Nanobody swaps against a YozE SAM-like domain protein

The site on this target, a YozE SAM-like domain-containing protein from Chloroflexota, posed a problem of mixed chemistry. Hydrophobic side chains lay among acidic groups and polar loops, so a binder had to cover greasy surface while compensating polar atoms for the water they lost. None of these binders was made or assayed; all structures and outcomes were computed.

Target sequence: MTERADSIMQQTFYQWLTSQTDREDVVGDFAATMQQFEEPQATRKKANAHMKWATWLVDKNATVDVIRAFNLAWREYQMNAELA

Starting nanobody: AVQLQASGGGFVQPGGSLRLSCAASGFTAFIFVVGWFRQAPGKEREFVSAISWVRDRTYYADSVKGRFTISRDNSKNTVYLQMNSLRAEDTATYYCAAVELPTDPVTDPGGYSYWGQGTQVTVSS

Predicted structure:
Amino acid sequence: MTERADSIMQQTFYQWLTSQTDREDVVGDFAATMQQFEEPQATRKKANAHMKWATWLVDKNATVDVIRAFNLAWREYQMNAELA
Amino acid sequence: AVQLQASGGGFVQPGGSLRLSCAASGFTAFIFVVGWFRQAPGKEREFVSAISWVRDRTYYADSVKGRFTISRDNSKNTVYLQMNSLRAEDTATYYCAAVELPTDPVTDPGGYSYWGQGTQVTVSS
Repeated sequence: MTERADSIMQQTFYQWLTSQTDREDVVGDFAATMQQFEEPQATRKKANAHMKWATWLVDKNATVDVIRAFNLAWREYQMNAELA
Repeated sequence: AVQLQASGGGFVQPGGSLRLSCAASGFTAFIFVVGWFRQAPGKEREFVSAISWVRDRTYYADSVKGRFTISRDNSKNTVYLQMNSLRAEDTATYYCAAVELPTDPVTDPGGYSYWGQGTQVTVSS
């Protein structure tokens, strides 16, 4: 059994997202925007990570458009974790 | 909840220079693009220049290319438009605008969410 699968399952949303910055779509633009910030401490654990990210964005006064981009990116993150 | 303040307009002779500033305040964490537009009396608002805050890309209308330079102060939420070799045709009210996560071309004023008050530029002998 390879340790690669365990490593992929441990990848945080931030780690995956910041690997997407070269994309020329809304997810890539969101990734480039988020790369300007350090990974929030509260989001580094898997428990309730989606809610913790949403809370962090709201605390930063994210608009509806930013929240929509986050949710699209989160869906791709989940799909990537499932296929890996 | 972004406020934009444009300043630096004035009266100048043809061939002269001016530097416009666009200071952003409020909830600026997610600004992606800041753009400059201008409008002369009786004319449509037209694109002048834009800078991607995030991707460090600059854009210019053909009519100003080589004469105007857009830049950003890395330590401030401020964008500058250096206008050199000014002509009478550059006379207009200049507006800065900003958007988070744009879906429209940067040249389209309809794609910008926040607009500053204008600053007047008058080029005349």

Residues were numbered sequentially along each chain, not by an antibody scheme. Every swap was in the binder, and each mutant was built from and compared with the working design, the best up to that point.

1. E100H replaced the CDR3 glutamate that hydrogen-bonded to target Thr63 and lay against Thr63 and Val66. The mutant was predicted to be a far poorer binder than the start and was dropped. It had no reliable docked position; a rigid imidazole perhaps could not reach where the flexible glutamate had.

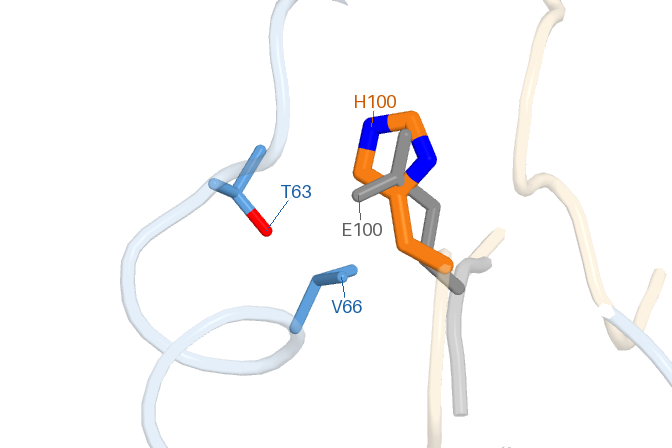
E100H beside target Thr63 and Val66, with the old side chain gray, the new one orange and target residues blue. The close-ups each come from a single predicted structure, whose polar contacts are dashed; some don't hold up in repeat predictions, and the text doesn't count them.

2. F30L changed a CDR1 phenylalanine nestled among target Phe37, Leu57, Lys60, Ala62 and Val66. This sequence was modelled to bind more tightly and became the working design. Leucine kept the Phe37, Lys60 and Ala62 contacts, while binder Glu100 gained a hydrogen bond to the target's Thr63 backbone and binder Leu101 reached target Val26. A smaller hydrophobe may have let CDR3 settle closer.

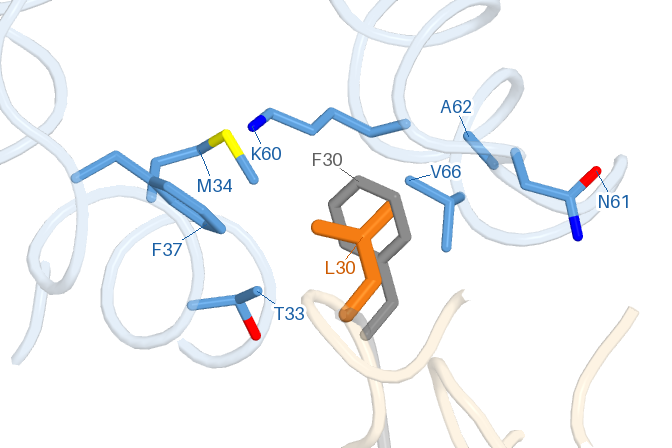
F30L among target Phe37, Lys60, Ala62 and Val66.

3. R55Y+E100L replaced CDR2 Arg55, which hydrogen-bonded to the target backbone at Thr21, Arg23 and Gly28 and salt-bridged to Asp29, along with Glu100, the partner of target Thr63. The predicted consequence was greatly weakened binding, and the pair was discarded. No trustworthy complex emerged, and either polar loss could have been responsible.

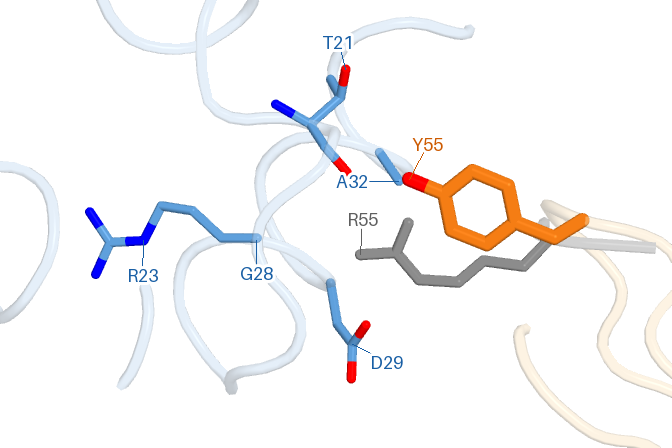
R55Y overlaid on the earlier design's pose, near target Thr21, Arg23, Gly28 and Asp29.

4. E100I removed the binder carboxylate that bonded to both the side chain and backbone of target Thr63. Carrying it, the modelled complex appeared far less stable, so glutamate stayed. The new contacts were uncertain, but isoleucine's branched hydrocarbon could not have replaced those hydrogen bonds.

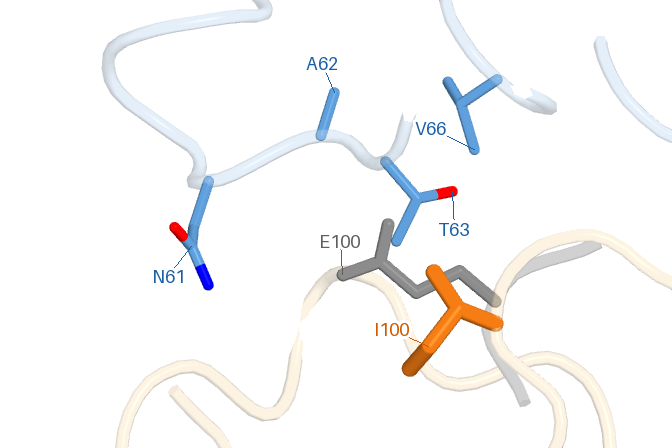
E100I overlaid on the earlier design's pose, near target Asn61, Ala62, Thr63 and Val66.

5. E100L, now alone, exchanged the same Thr63-bonding glutamate for leucine. Its computed effect on complex formation was a large loss, and it was set aside. The binding geometry was again unresolved. Since leucine branches farther from the backbone than isoleucine, missing polarity seemed a likelier cause than branch position.

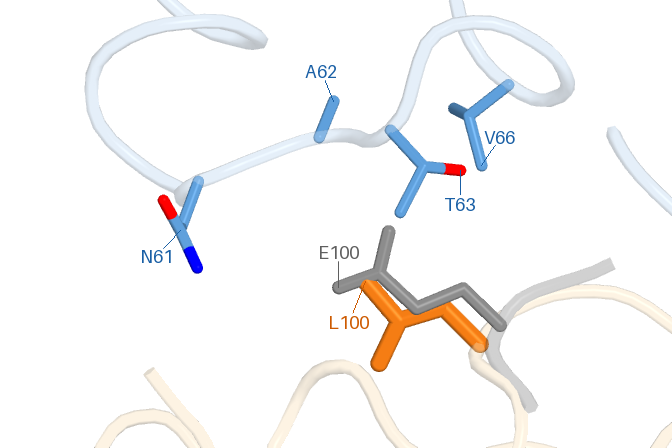
E100L overlaid on the earlier design's pose, near target Asn61, Ala62, Thr63 and Val66.

6. E100Q turned the carboxylate facing target Thr63 into an amide. The mutant was predicted to be a better binder, and the swap joined F30L in the working design. Gln100 hydrogen-bonded to the target backbone at Asn61 and Thr63 and rested against Ala62, Thr63 and Val66. Glutamine has glutamate's reach but is neutral and donates as well as accepts hydrogen bonds, which probably suited this loop.

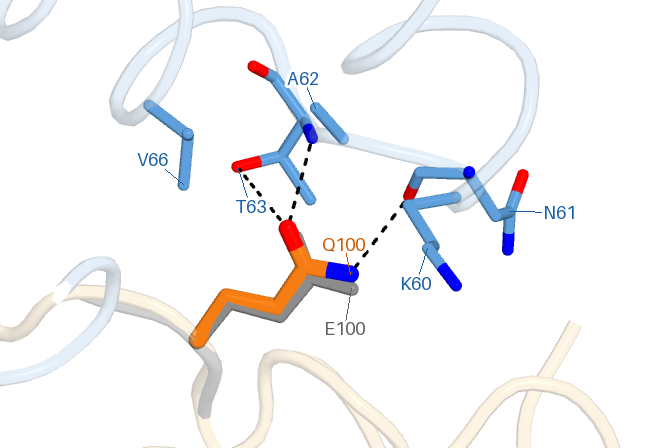
E100Q beside target Asn61, Ala62, Thr63 and Val66.

7. R55Y+L101S replaced the arginine that held target Asp29 and nearby backbone, and the CDR3 leucine touching target Val26, Asp29 and Val66. The sequence was expected to bind far more loosely and was not kept. It could not be placed with confidence. A polar network and hydrophobic cover were removed together, so their costs could not be separated.

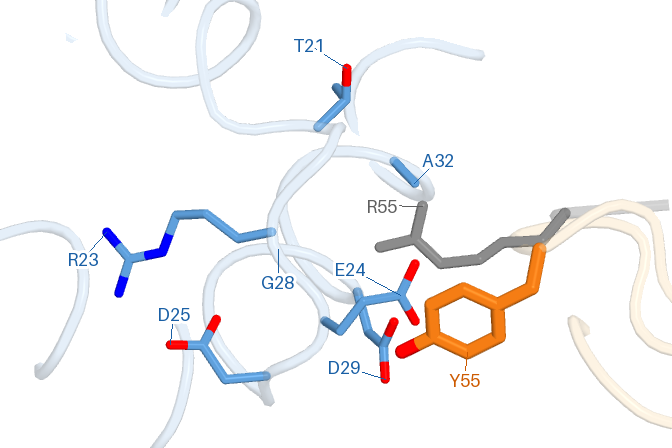
R55Y overlaid on the earlier design's pose, near target Thr21, Arg23, Gly28 and Asp29.

8. F32R+R55L altered CDR1 Phe32, which leaned on target Asp29, and Arg55, which paired with that aspartate and bonded to neighbouring backbone. Predicted binding weakened sharply, and neither swap was retained. No dependable arrangement was found, suggesting that an arginine at binder position 32 could not stand in for the one at 55.

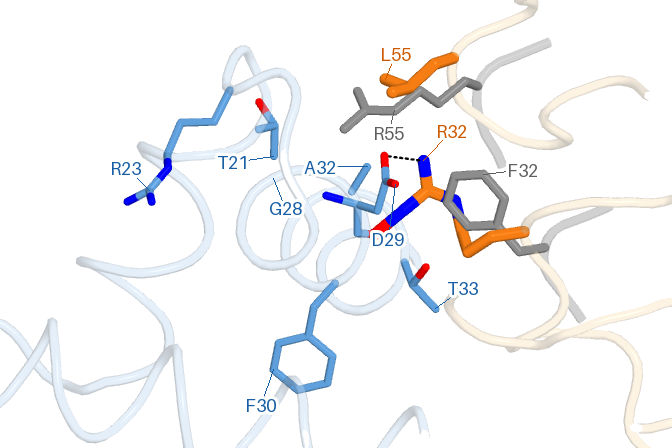
F32R+R55L near target Thr21, Arg23, Gly28, Asp29 and Thr33.

9. L30H changed the binder leucine lying against target Phe37, Lys60 and Ala62. With it, the computed complex appeared much less stable, and leucine remained. Contacts could not be assigned, but a polar ring was plausibly costly to bury in this largely hydrophobic patch.

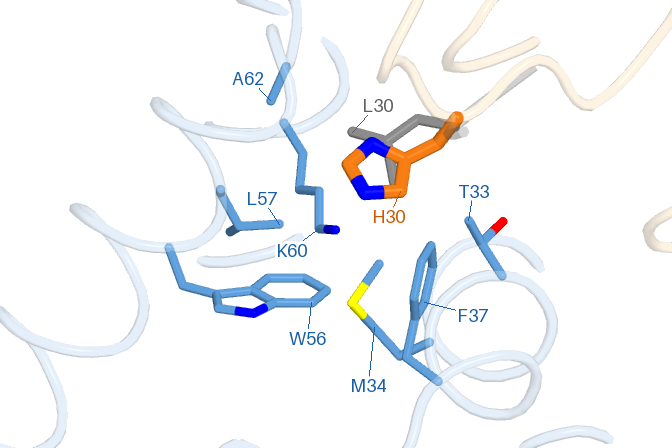
L30H overlaid on the earlier design's pose, near target Phe37, Leu57, Lys60 and Ala62.

10. L30Q put a flexible amide in place of that leucine beside target Phe37, Lys60 and Ala62. For complex formation, the prediction was a heavy loss, and the mutant was dropped. It too lacked a settled binding mode, supporting the inference that polarity was the trouble here.

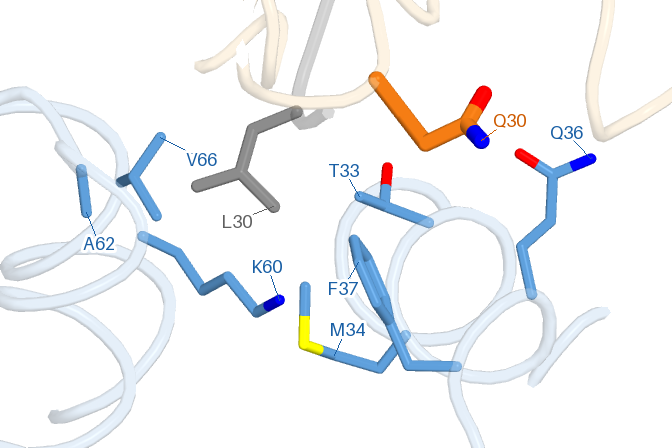
L30Q among target Met34, Phe37, Lys60 and Ala62.

11. F32K replaced the binder ring resting on target Asp29 with a positive side chain. This was predicted to be a poorer binder than the working design and was not adopted. Lys32 touched target Thr33 and hydrogen-bonded to Gln36 without pairing with Asp29. The binder's Trp53 backbone also bonded to Gln36, but Arg55 lost its packing against target Asp29, as did Leu101 against target Val26. Accommodating lysine may have disturbed more valuable contacts than it added.

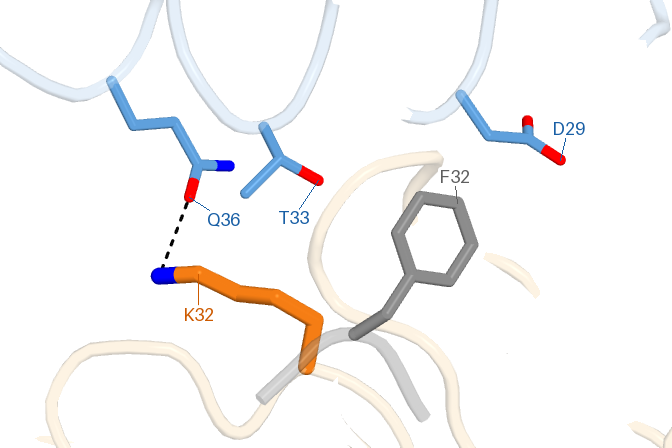
F32K beside target Asp29, Thr33 and Gln36.

12. F32A cut the same side chain, next to target Asp29, down to a methyl group. The sequence bound more tightly in the model and became the working design. Ala32 only grazed target Thr33, yet binder Val54, Arg55 and Leu101 gained contacts with target Gln36, Ala32 and Phe30, respectively. Removing bulk probably let these neighbours close in.

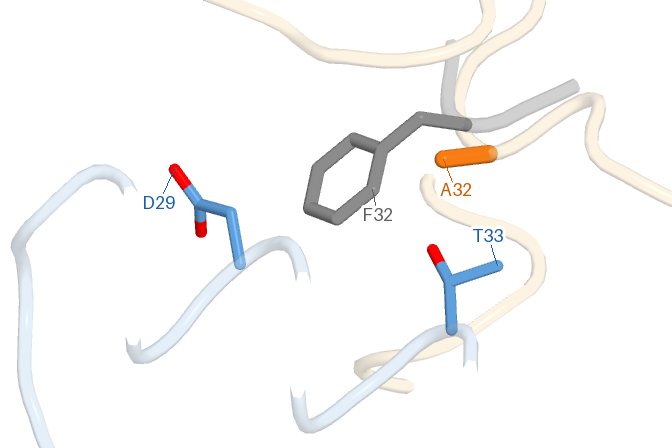
F32A beside target Asp29 and Thr33.

13. R55Y+T103Y exchanged the arginine engaging target Asp29, Ala32 and nearby backbone, and the CDR3 threonine touching target Asp65. The expected consequence was much weaker binding, so both were left behind. There was no credible docked structure. Losing arginine was a plausible cause, but T103Y was never examined alone.

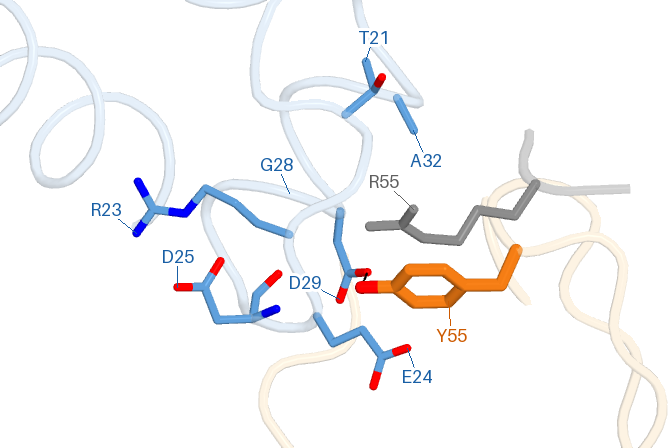
R55Y near target Thr21, Arg23, Gly28, Asp29 and Ala32.

14. A29D added a carboxylate to the CDR1 alanine that touched target Phe37. The modelled complex appeared about as stable as that of the working design, which stayed unchanged. Binder Asp29 kept the Phe37 contact and also met target Lys60 in a salt bridge. The cost of desolvating the charges may have offset their attraction.

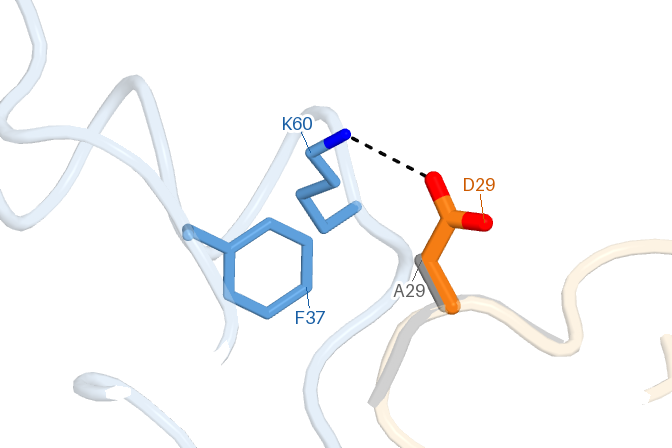
A29D beside target Phe37 and Lys60.

15. R57N replaced the CDR2 arginine that formed a salt bridge with target Glu24. The computed result was a large loss in binding, and arginine was kept. Asn57 made no lasting target contact, and binder Thr103 parted from target Asp65. Short, neutral asparagine apparently could not substitute for the charge pair.

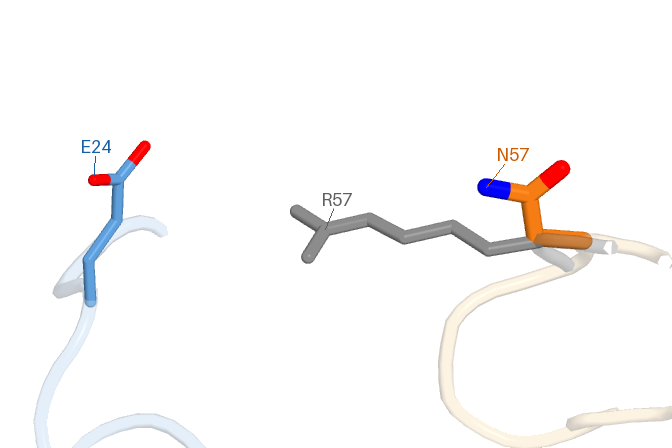
R57N near target Glu24.

16. Q100T+L101H changed the glutamine bonded to target Asn61 and Thr63, and the leucine now covering target Val26, Asp29, Phe30, Asp65 and Val66. The mutant was predicted to be a much poorer binder and was discarded. Its placement was uncertain. Threonine may have been too short, histidine too polar, or both.

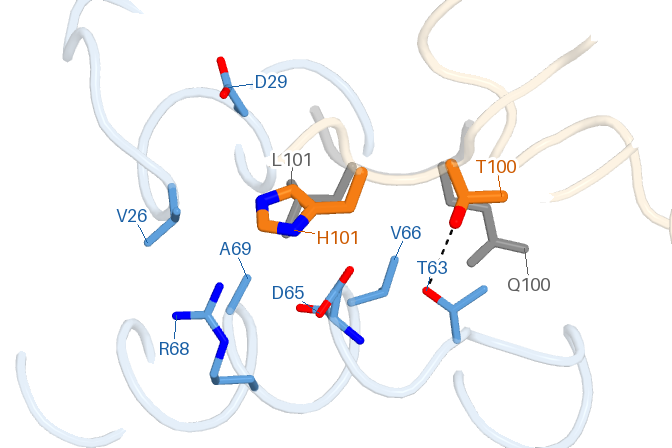
Q100T+L101H near target Val26, Asp29, Thr63, Asp65 and Val66.

17. R55N alone replaced the arginine that bonded to the target backbone at Thr21, Arg23 and Gly28, paired with Asp29 and touched Ala32. The sequence was computed to bind far more loosely and was dropped. Asn55 found no stable partner. The binder backbone at Gly26, Ile31 and Gln100 gained hydrogen bonds to target Asn61, Gln36 and Thr33, respectively. Meanwhile binder Phe27 left target Asn61, Val54 left Thr33, and Arg57 lost its bridge to Glu24. This rearrangement suggested that Arg55 had held the wider interface in register.

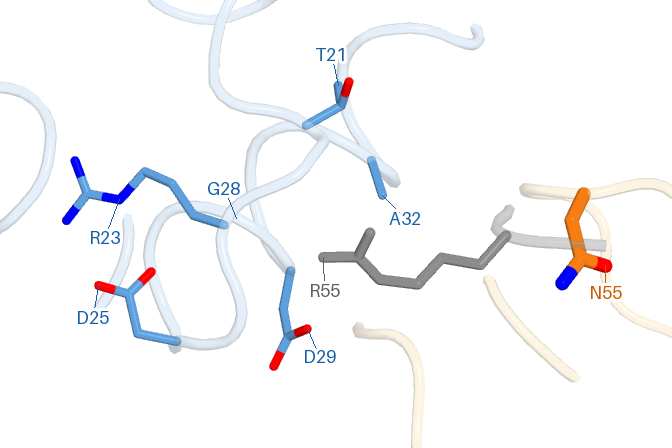
R55N near target Thr21, Arg23, Gly28, Asp29 and Ala32.

18. A29D+S52N changed the alanine against target Phe37 and a CDR2 serine with no persistent target contact. The predicted consequence was strengthened binding, and both swaps were kept. Binder Asp29 again touched target Phe37 and salt-bridged to Lys60, while Asn52 made no regular contact. Because A29D alone had made little difference, S52N seemed to help, at least in its company, though the contacts did not explain how.

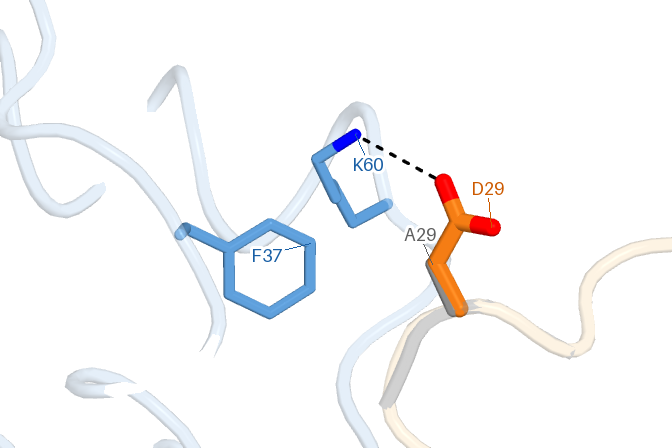
A29D beside target Phe37 and Lys60.

The best design overall carried A29D+F30L+F32A+S52N+E100Q. It was predicted to bind far better than the start, with a confidently modelled interface.

Final nanobody: AVQLQASGGGFVQPGGSLRLSCAASGFTDLIAVVGWFRQAPGKEREFVSAINWVRDRTYYADSVKGRFTISRDNSKNTVYLQMNSLRAEDTATYYCAAVQLPTDPVTDPGGYSYWGQGTQVTVSS

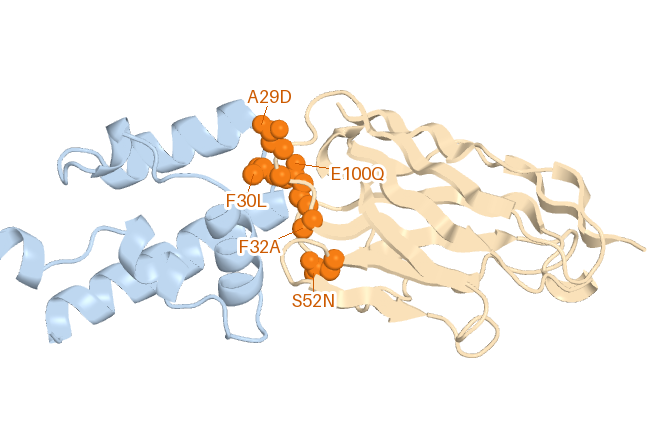
The whole final complex, with the target pale blue, the binder pale orange and side chains that differ from the start as orange spheres.

For this target, the predictions favored polar anchors combined with moderately sized hydrophobes. In CDR2, that meant arginine at 55 for target Asp29 and the nearby backbone, and arginine at 57 for target Glu24. In CDR3, it meant glutamine at 100 for the target's Asn61 to Thr63 loop. Binder Leu101 covered target Val26, Phe30 and Val66, although it was never varied alone. CDR1 did best with leucine at 30 against target Phe37 and a small residue, alanine, at 32. Aspartate at binder position 29 came with a gain only alongside Asn52. The changes to avoid, by these predictions, were replacing either arginine, making position 30 polar, putting lysine at 32, and placing an aliphatic side chain or histidine at 100.